The target is cytochrome C: MKKLCLLVCLTLGFTASVTAEGDPEAGKAKSAVCAACHGPDGNSMIDMNPKIAGQHANYLAKQLTEFRLASSTGGAEGRNNAVMNGMAAPLSDQDIADLAAYFSSQEAKPGATPENFVEAGAALYRGGDADRGVTACIACHGPSGNGMQLAGFPDISGQHVAYTTAQLKAFRAGERHNDMNGMMRDVASKLTDEDIEILANYIAGLH

The starting antibody Fv, with heavy (HC) and light (LC) chains each numbered sequentially: VH: EVQLQQSGPELVQPGASVKISCKTSGYTFTSYDIHWVKQSHGKSLEWIGGIFPDDGLTSYKQSFKDKATLTVDKSSSTAYMELNSLTSEDSAVYYCATDFFEYWGQGTLVTVSA VL: DILLTQSPAILSVSPGERVSFSCRASQSIFIIVHWFQQRINGSPRLLIEYASLLESGIPSRFSGSGSGTDFTLTINSVESEDIADYYCQQFSMQPYTFGSGTKLEIK

The two are predicted to dock like this:
Amino acid sequence: MKKLCLLVCLTLGFTASVTAEGDPEAGKAKSAVCAACHGPDGNSMIDMNPKIAGQHANYLAKQLTEFRLASSTGGAEGRNNAVMNGMAAPLSDQDIADLAAYFSSQEAKPGATPENFVEAGAALYRGGDADRGVTACIACHGPSGNGMQLAGFPDISGQHVAYTTAQLKAFRAGERHNDMNGMMRDVASKLTDEDIEILANYIAGLH
Amino acid sequence: EVQLQQSGPELVQPGASVKISCKTSGYTFTSYDIHWVKQSHGKSLEWIGGIFPDDGLTSYKQSFKDKATLTVDKSSSTAYMELNSLTSEDSAVYYCATDFFEYWGQGTLVTVSA
Amino acid sequence: DILLTQSPAILSVSPGERVSFSCRASQSIFIIVHWFQQRINGSPRLLIEYASLLESGIPSRFSGSGSGTDFTLTINSVESEDIADYYCQQFSMQPYTFGSGTKLEIK
Repeated sequence: MKKLCLLVCLTLGFTASVTAEGDPEAGKAKSAVCAACHGPDGNSMIDMNPKIAGQHANYLAKQLTEFRLASSTGGAEGRNNAVMNGMAAPLSDQDIADLAAYFSSQEAKPGATPENFVEAGAALYRGGDADRGVTACIACHGPSGNGMQLAGFPDISGQHVAYTTAQLKAFRAGERHNDMNGMMRDVASKLTDEDIEILANYIAGLH
Repeated sequence: EVQLQQSGPELVQPGASVKISCKTSGYTFTSYDIHWVKQSHGKSLEWIGGIFPDDGLTSYKQSFKDKATLTVDKSSSTAYMELNSLTSEDSAVYYCATDFFEYWGQGTLVTVSA
Repeated sequence: DILLTQSPAILSVSPGERVSFSCRASQSIFIIVHWFQQRINGSPRLLIEYASLLESGIPSRFSGSGSGTDFTLTINSVESEDIADYYCQQFSMQPYTFGSGTKLEIK
């Protein structure tokens, strides 16, 4: 009876809560604390704080969950960022689902690519560089930078140059290590500082 | 439903040019690349190049850089490939495909006769 | 350019057999590999995305695996409609390249 009850509760609870369904209106109500850094609709005006408006809900949920995991593991697991670890620590799974639903439903505001980065950015983003083993960003993030929700590839389009630069450097250094199968660490490990500058500026103008 | 409808077969003489069309429907034409692929009889597939319809930006495999010209007409959601200075080695089936090669046209047979 | 080597060139099997197709890349392409089926007189048909993701509408007897340089397409119980040429393709880096293909035949 005890083993059967545990099995039934575990299987029913597990299947019912594997992908908690998010409510965008509940998420909006919970979002006030997020707005100070990310803006009320997720279109941050501060270049070190990412735009999260229109981002894929499953990616947002993953990031919030992994910020929370880093909080509970002292940064050993998940995604380490002292501010976001603290913000995510008190969030329930339902809170995360609701916030992800809210911000994913918001419209992203575009950025721009300075003209001097357009040619070099297009070449590297779209073609990669086989001689150096640099993977083309377009292979996963698409020609518009919109990613692919079902594969877990985030929308990177229009993101702040400073944020994109910081993330590519963090992946390259292994400081950010919550990427599936080390995918972004492998890609970023091949990039020079110049490559990162070119890509971050090119990505800012995608939409 | 995404569809790519290519123009019909071409029988051409050596030295001529041919322009193949690829009319798309069922998705936002300007948001995704169109790629072109060559398949010679009994051989594998060979990527020719691609075009991003939004800004007309092209990329080509080096061996096709002087052979193929890719263009788009946004108003008709149609991509084009022009092959110039045709030789018998250009006889093949030519395909258009969407981003990540998820959707393909039916192919256009080009035959260059002596 | 990234060379994709497919082996064997021809697979001859009986209906219901399990069959595997090999694709080897000349350098690491992580999981950025698609698999295509091409029936006689047909266009290529996407089967597997990113080495292992089954395309919508493709029968579950098809599966893919691998990462880095070695990739495998598997049909766990071959049916007569599976007679075709099979290609792997990389889009990790331009120029995009296709494998030489493997022809599946019925004995």

All structures and outcomes here are computed rather than measured, so read every effect on binding as a prediction.

## Trial 1: HC L57F + LC S92T

Pairing HC L57F in CDR-H2 with LC S92T in CDR-L3 is predicted to be deleterious, and the starting design remains the incumbent. HC Leu57 rests against target Arg126, and the larger phenylalanine also reaches target Ala122 and Ala123. LC Thr92 keeps the backbone hydrogen bond to target Ala136.

Other contacts shift: HC Phe52 moves from target Pro143 to Arg126, and HC Phe100 from target Met148 to Ile138. This rearrangement may cost more than the new ring adds.

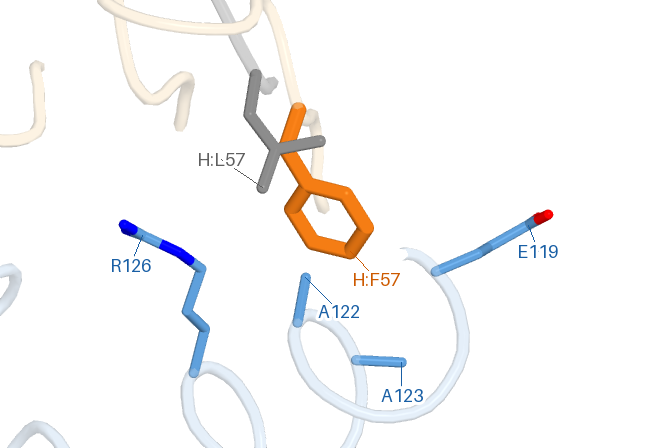
HC L57F, with the old side chain in gray, the new one in orange, and target Glu119, Ala122, Ala123 and Arg126 in blue. These views use one predicted model apiece and draw its polar contacts as dashes; the text goes by what most predictions agree on, which may be fewer bonds.

## Trial 2: HC S31D

HC S31D, in CDR-H1, is predicted to be neutral and is not kept. The serine's backbone hydrogen-bonds to target Ser144, whereas the aspartate only grazes Ser144 and neighboring Pro143. That bond appears to contribute little.

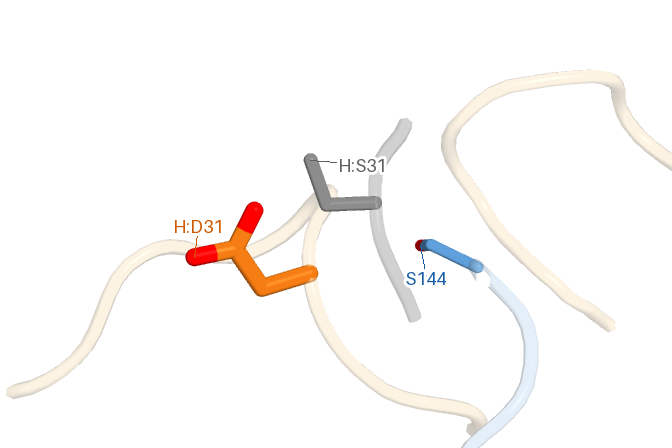
HC S31D beside target Ser144.

## Trial 3: LC S92G

With LC S92G, predicted affinity is essentially unchanged, and the incumbent stays. Serine and glycine both bond to target Ala136 from main chain to main chain, which probably explains why the side chain can go.

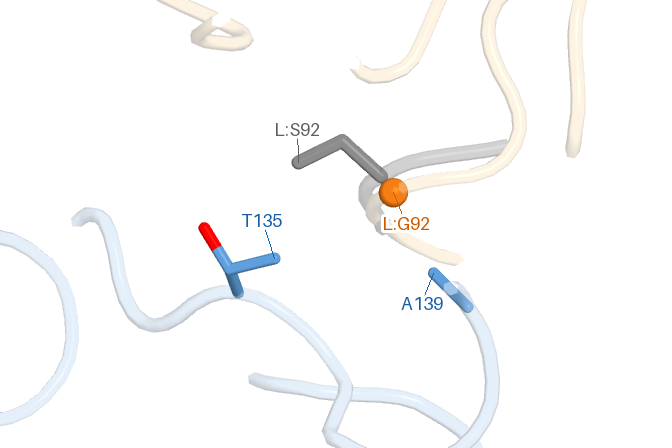
LC S92G with target Thr135 and Ala139.

## Trial 4: HC F52W + LC F91L + LC Y96L

Three aromatic positions change in HC F52W + LC F91L + LC Y96L. The result is about level with the incumbent by the score and is not adopted.

In CDR-H2, tryptophan lies against target Pro143 as phenylalanine did. In CDR-L3, the smaller leucines loosen the contact with target Ala139 and give up faint ones with Arg126 and Ile138, while LC Ser92 gains a hydrogen bond to target Thr135. Small gains and losses may cancel.

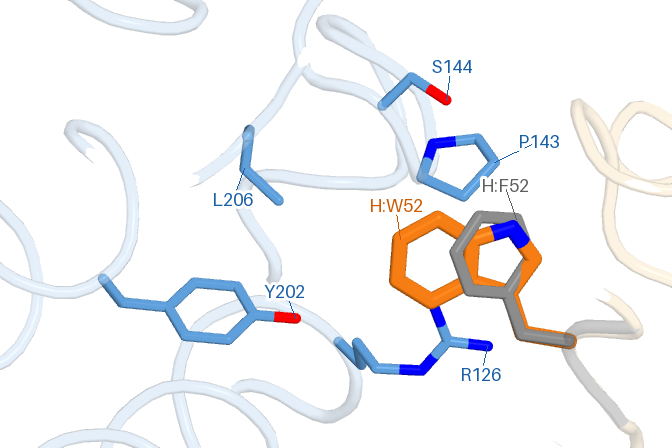
HC F52W among target Arg126, Pro143, Ser144, Tyr202 and Leu206.

## Trial 5: LC I31V + LC Y50Q

Under LC I31V + LC Y50Q, predicted affinity decreases sharply, so both are dropped. In the incumbent, LC Ile31 in CDR-L1 touches target Met183. LC Tyr50 in CDR-L2 hydrogen-bonds to the backbone of target Ala139 and sets its ring against Met148 and Phe153.

The variant cannot be placed reliably on the target, so its contacts are unknown. Losing the ring on this hydrophobic patch is a plausible cause, but the trial does not separate the two substitutions.

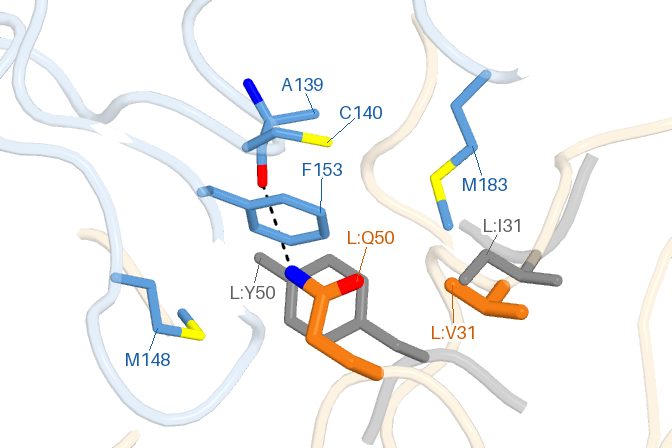
LC I31V + LC Y50Q with target Ala139, Cys140, Met148, Phe153 and Met183.

## Trial 6: LC F30L

LC F30L, in CDR-L1, is far superior by the score and becomes the incumbent. Phenylalanine lay against target Asn181 and Met183, while leucine meets Asp186 instead. A smaller, more flexible hydrophobic side chain may fit this surface better, though the contacts alone do not explain so large a gain.

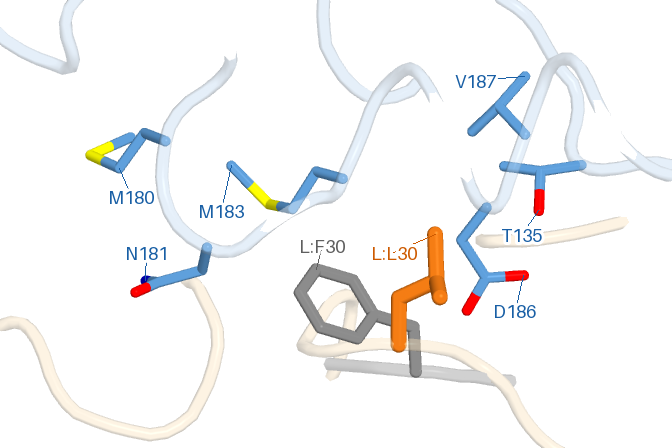
LC F30L near target Asn181, Met183, Asp186 and Val187.

## Trial 7: HC F52N + HC L57I + LC I31P

The combination HC F52N + HC L57I + LC I31P is predicted to be strongly deleterious and is discarded. HC Asn52 touches target Arg126 where phenylalanine covered Pro143, and HC Ile57 loses leucine's contact with Arg126. LC Pro31 still meets target Met183.

Elsewhere, HC Asp99 leaves target Pro143, and LC Gln27 loses a hydrogen bond to the backbone of target Ala130. Both reduced hydrophobic surface in CDR-H2 and a proline constraining CDR-L1 could contribute.

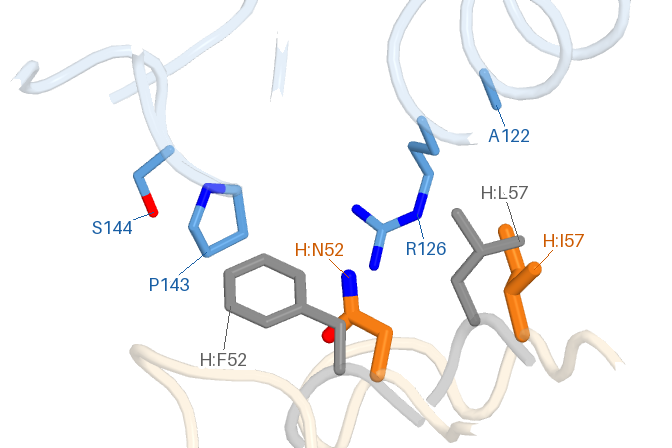
HC F52N + HC L57I with target Ala122, Arg126, Pro143 and Ser144.

## Trial 8: HC S31D + HC D99R + LC Q94F

With HC S31D + HC D99R + LC Q94F, predicted affinity increases, and all three carry forward. HC position 31 stays at the fringe. In CDR-H3, the long HC Arg99 reaches target Ile138 as well as Pro143. In CDR-L3, LC Phe94 replaces glutamine's hydrogen bond to the backbone of target Arg126 with packing, and keeps the backbone bond to Gly127.

Target Arg126 also switches its salt bridge from HC Asp33 to HC Asp55. HC Phe52 moves to target Ile138, and HC Tyr32 settles on Pro143. Better coverage of these nonpolar residues may help, but this trial alone credits no single substitution.

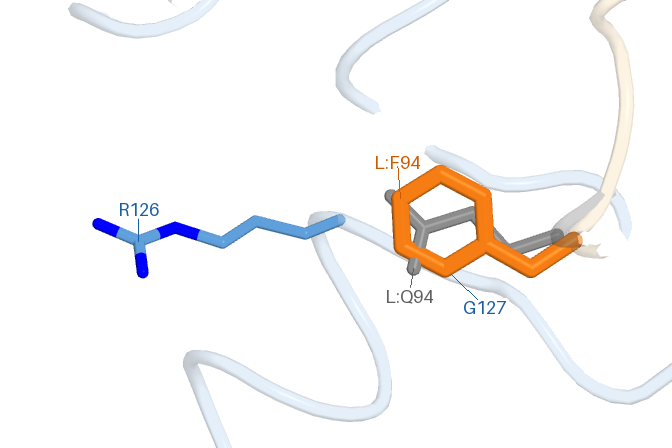
LC Q94F beside target Arg126 and Gly127.

## Trial 9: HC L57F + LC S92T

HC L57F + LC S92T returns on the current incumbent. This time it is predicted to be beneficial and is kept. HC Leu57 had been only skimming target Arg126, and phenylalanine now presses on both Arg126 and Ala123. LC Thr92 preserves the bond to target Ala136, and HC Phe100 gains contact with target Pro143.

The contrast with trial 1 shows that background matters. Perhaps the rearrangement around target Arg126 has made room for the ring.

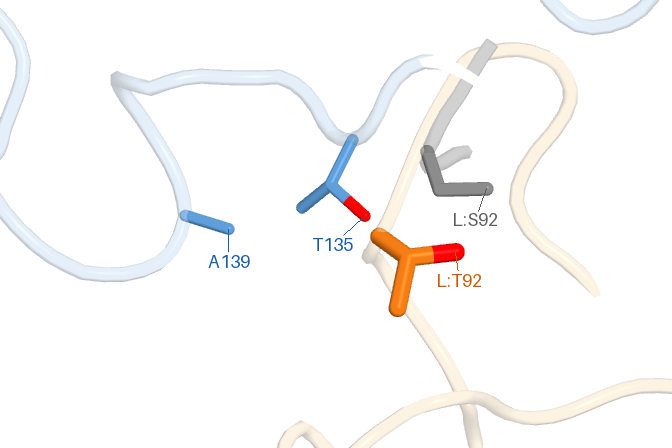
LC S92T with target Thr135 and Ala139.

## Trial 10: HC D33S + LC F91L

HC D33S + LC F91L is far inferior by the score, leaving the incumbent in place. In CDR-H1, serine loses the aspartate's light contact with target Ile138 and Pro143, and LC Leu91 hardly reaches target Ala139. HC Arg99 comes away from target Ile138, and HC Phe100 from Pro143.

LC F91L was part of a neutral set in trial 4, so HC Asp33 may matter here, possibly by positioning HC Arg99. The backgrounds differ, however, so this is uncertain.

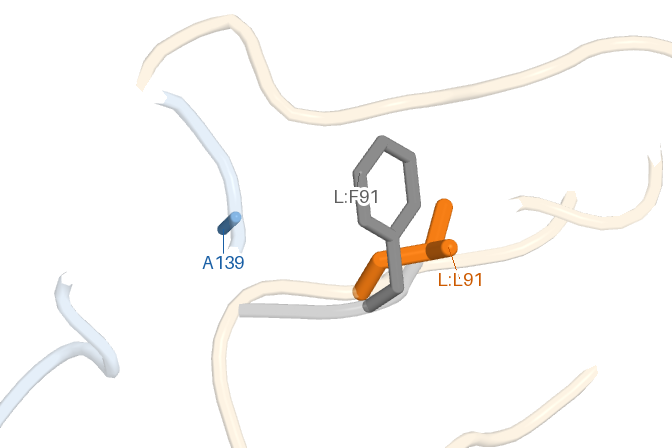
LC F91L beside target Ala139.

## Trial 11: LC I32P + LC Y50K + LC Y96F

After LC I32P + LC Y50K + LC Y96F, predicted affinity decreases steeply, and none is retained. The binder shifts on the target, and all three positions end up without a stable contact. LC Ile32 in CDR-L1 had covered target Ala139 and Cys140, while LC Tyr50 supplied its hydrogen bond and ring packing. LC Tyr96 was marginal.

Charged lysine seems poorly suited to target Met148 and Phe153. As in trial 5, losing LC Tyr50 accompanies a large drop, though the proline could also be responsible.

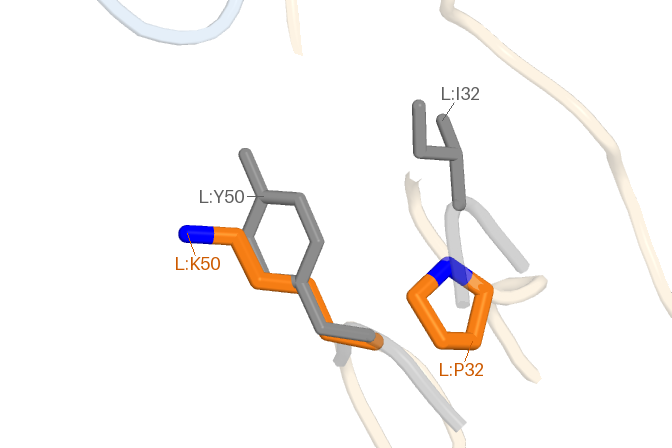
LC I32P + LC Y50K, with the old binder laid onto the new pose.

## Trial 12: HC F52W + HC E102K + LC I32L

The set HC F52W + HC E102K + LC I32L is inferior by the score and is set aside. Tryptophan keeps phenylalanine's contacts with target Arg126 and Ile138, and HC position 102 in CDR-H3 has no lasting target contact with either charge. LC Leu32 holds target Ala139 but loses Cys140.

HC Arg99 also loses target Ile138 and Pro143, and LC Leu53 loses Ala151. The penalty may reflect thinner packing across both chains.

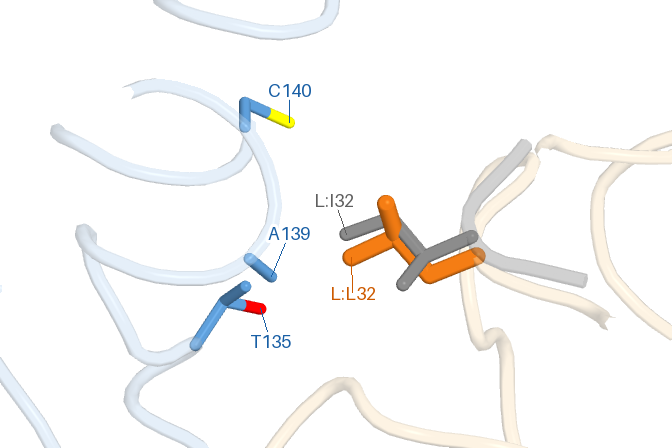
LC I32L with target Thr135, Ala139 and Cys140.

## Trial 13: HC R99D

Restoring the original aspartate with HC R99D is predicted to be deleterious, so arginine stays. The shorter side chain touches target Pro143 but not Ile138. The salt bridge of target Arg126 returns from HC Asp55 to HC Asp33, HC Phe52 slides back to target Pro143, and HC Phe57 loses target Ala123.

This single substitution isolates the value of HC Arg99, which seems to come from both its own packing and the way it arranges its neighbors.

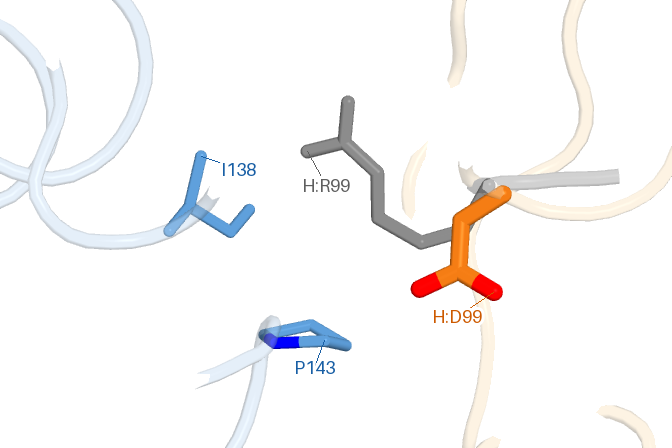
HC R99D beside target Ile138 and Pro143.

## Trial 14: HC F52P + LC I32F + LC T92I

For HC F52P + LC I32F + LC T92I, predicted affinity decreases greatly, and the incumbent stands. No dependable model of the complex emerges, so the new contacts are unknown. Proline removes the ring that met target Arg126 and Ile138, and phenylalanine may be too bulky against target Ala139 and Cys140. LC position 92 had bonded through its backbone, though a cost from isoleucine cannot be excluded.

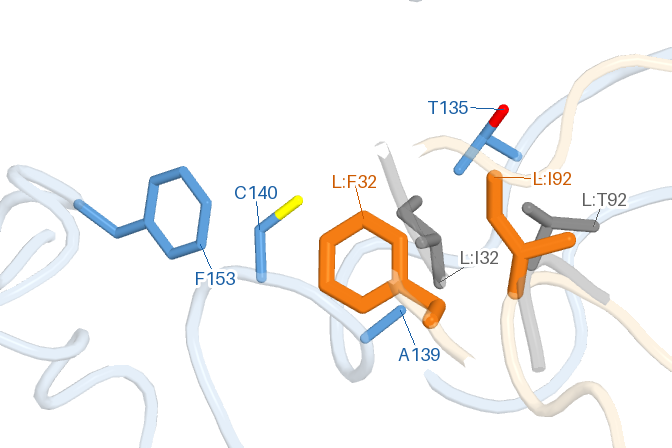
LC I32F + LC T92I with target Thr135, Ala139, Cys140 and Phe153.

## The final design

The best design is the incumbent from trial 9, far superior to the start by the score and with a confidently modeled interface. It carries HC S31D + HC L57F + HC D99R + LC F30L + LC S92T + LC Q94F.

Its sequence: VH: EVQLQQSGPELVQPGASVKISCKTSGYTFTDYDIHWVKQSHGKSLEWIGGIFPDDGFTSYKQSFKDKATLTVDKSSSTAYMELNSLTSEDSAVYYCATRFFEYWGQGTLVTVSA VL: DILLTQSPAILSVSPGERVSFSCRASQSILIIVHWFQQRINGSPRLLIEYASLLESGIPSRFSGSGSGTDFTLTINSVESEDIADYYCQQFTMFPYTFGSGTKLEIK

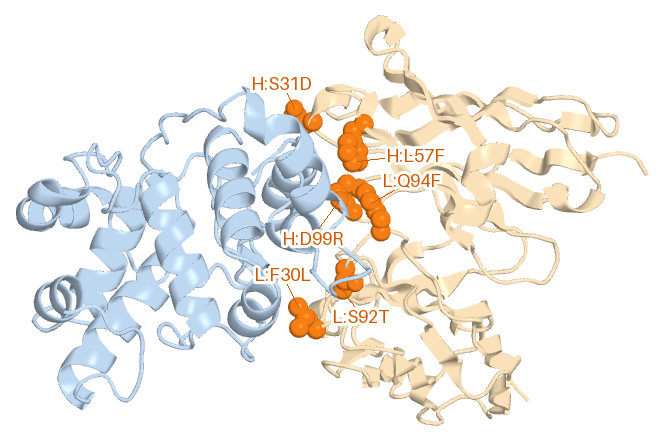
The final complex, with the target in pale blue, the binder in pale orange and side chains that differ from the start as orange spheres.

## What the predictions favor

The predictions favor a largely hydrophobic interface with a few polar anchors. The clearest preferences, each tested alone, are leucine at LC 30, beside target Met183 and Asp186, and arginine at HC 99, across target Ile138 and Pro143.

Other preferences rest on combined substitutions and modeled contacts. Target Arg126 is best served by the rings of HC Phe52, HC Phe57 and LC Phe94, plus a salt bridge from HC Asp55. Around target Ala139, the models favor LC Ile32, LC Phe91 and LC Tyr50, whose ring also covers target Met148 and Phe153. HC 31 tolerates serine or aspartate, and LC 92 accepts small residues that preserve its backbone bond.

The changes to avoid, though tested only in combination, are polar replacements for LC Tyr50, prolines at HC 52, LC 31 or LC 32, asparagine at HC 52, and the loss of LC Ile32 or HC Asp33.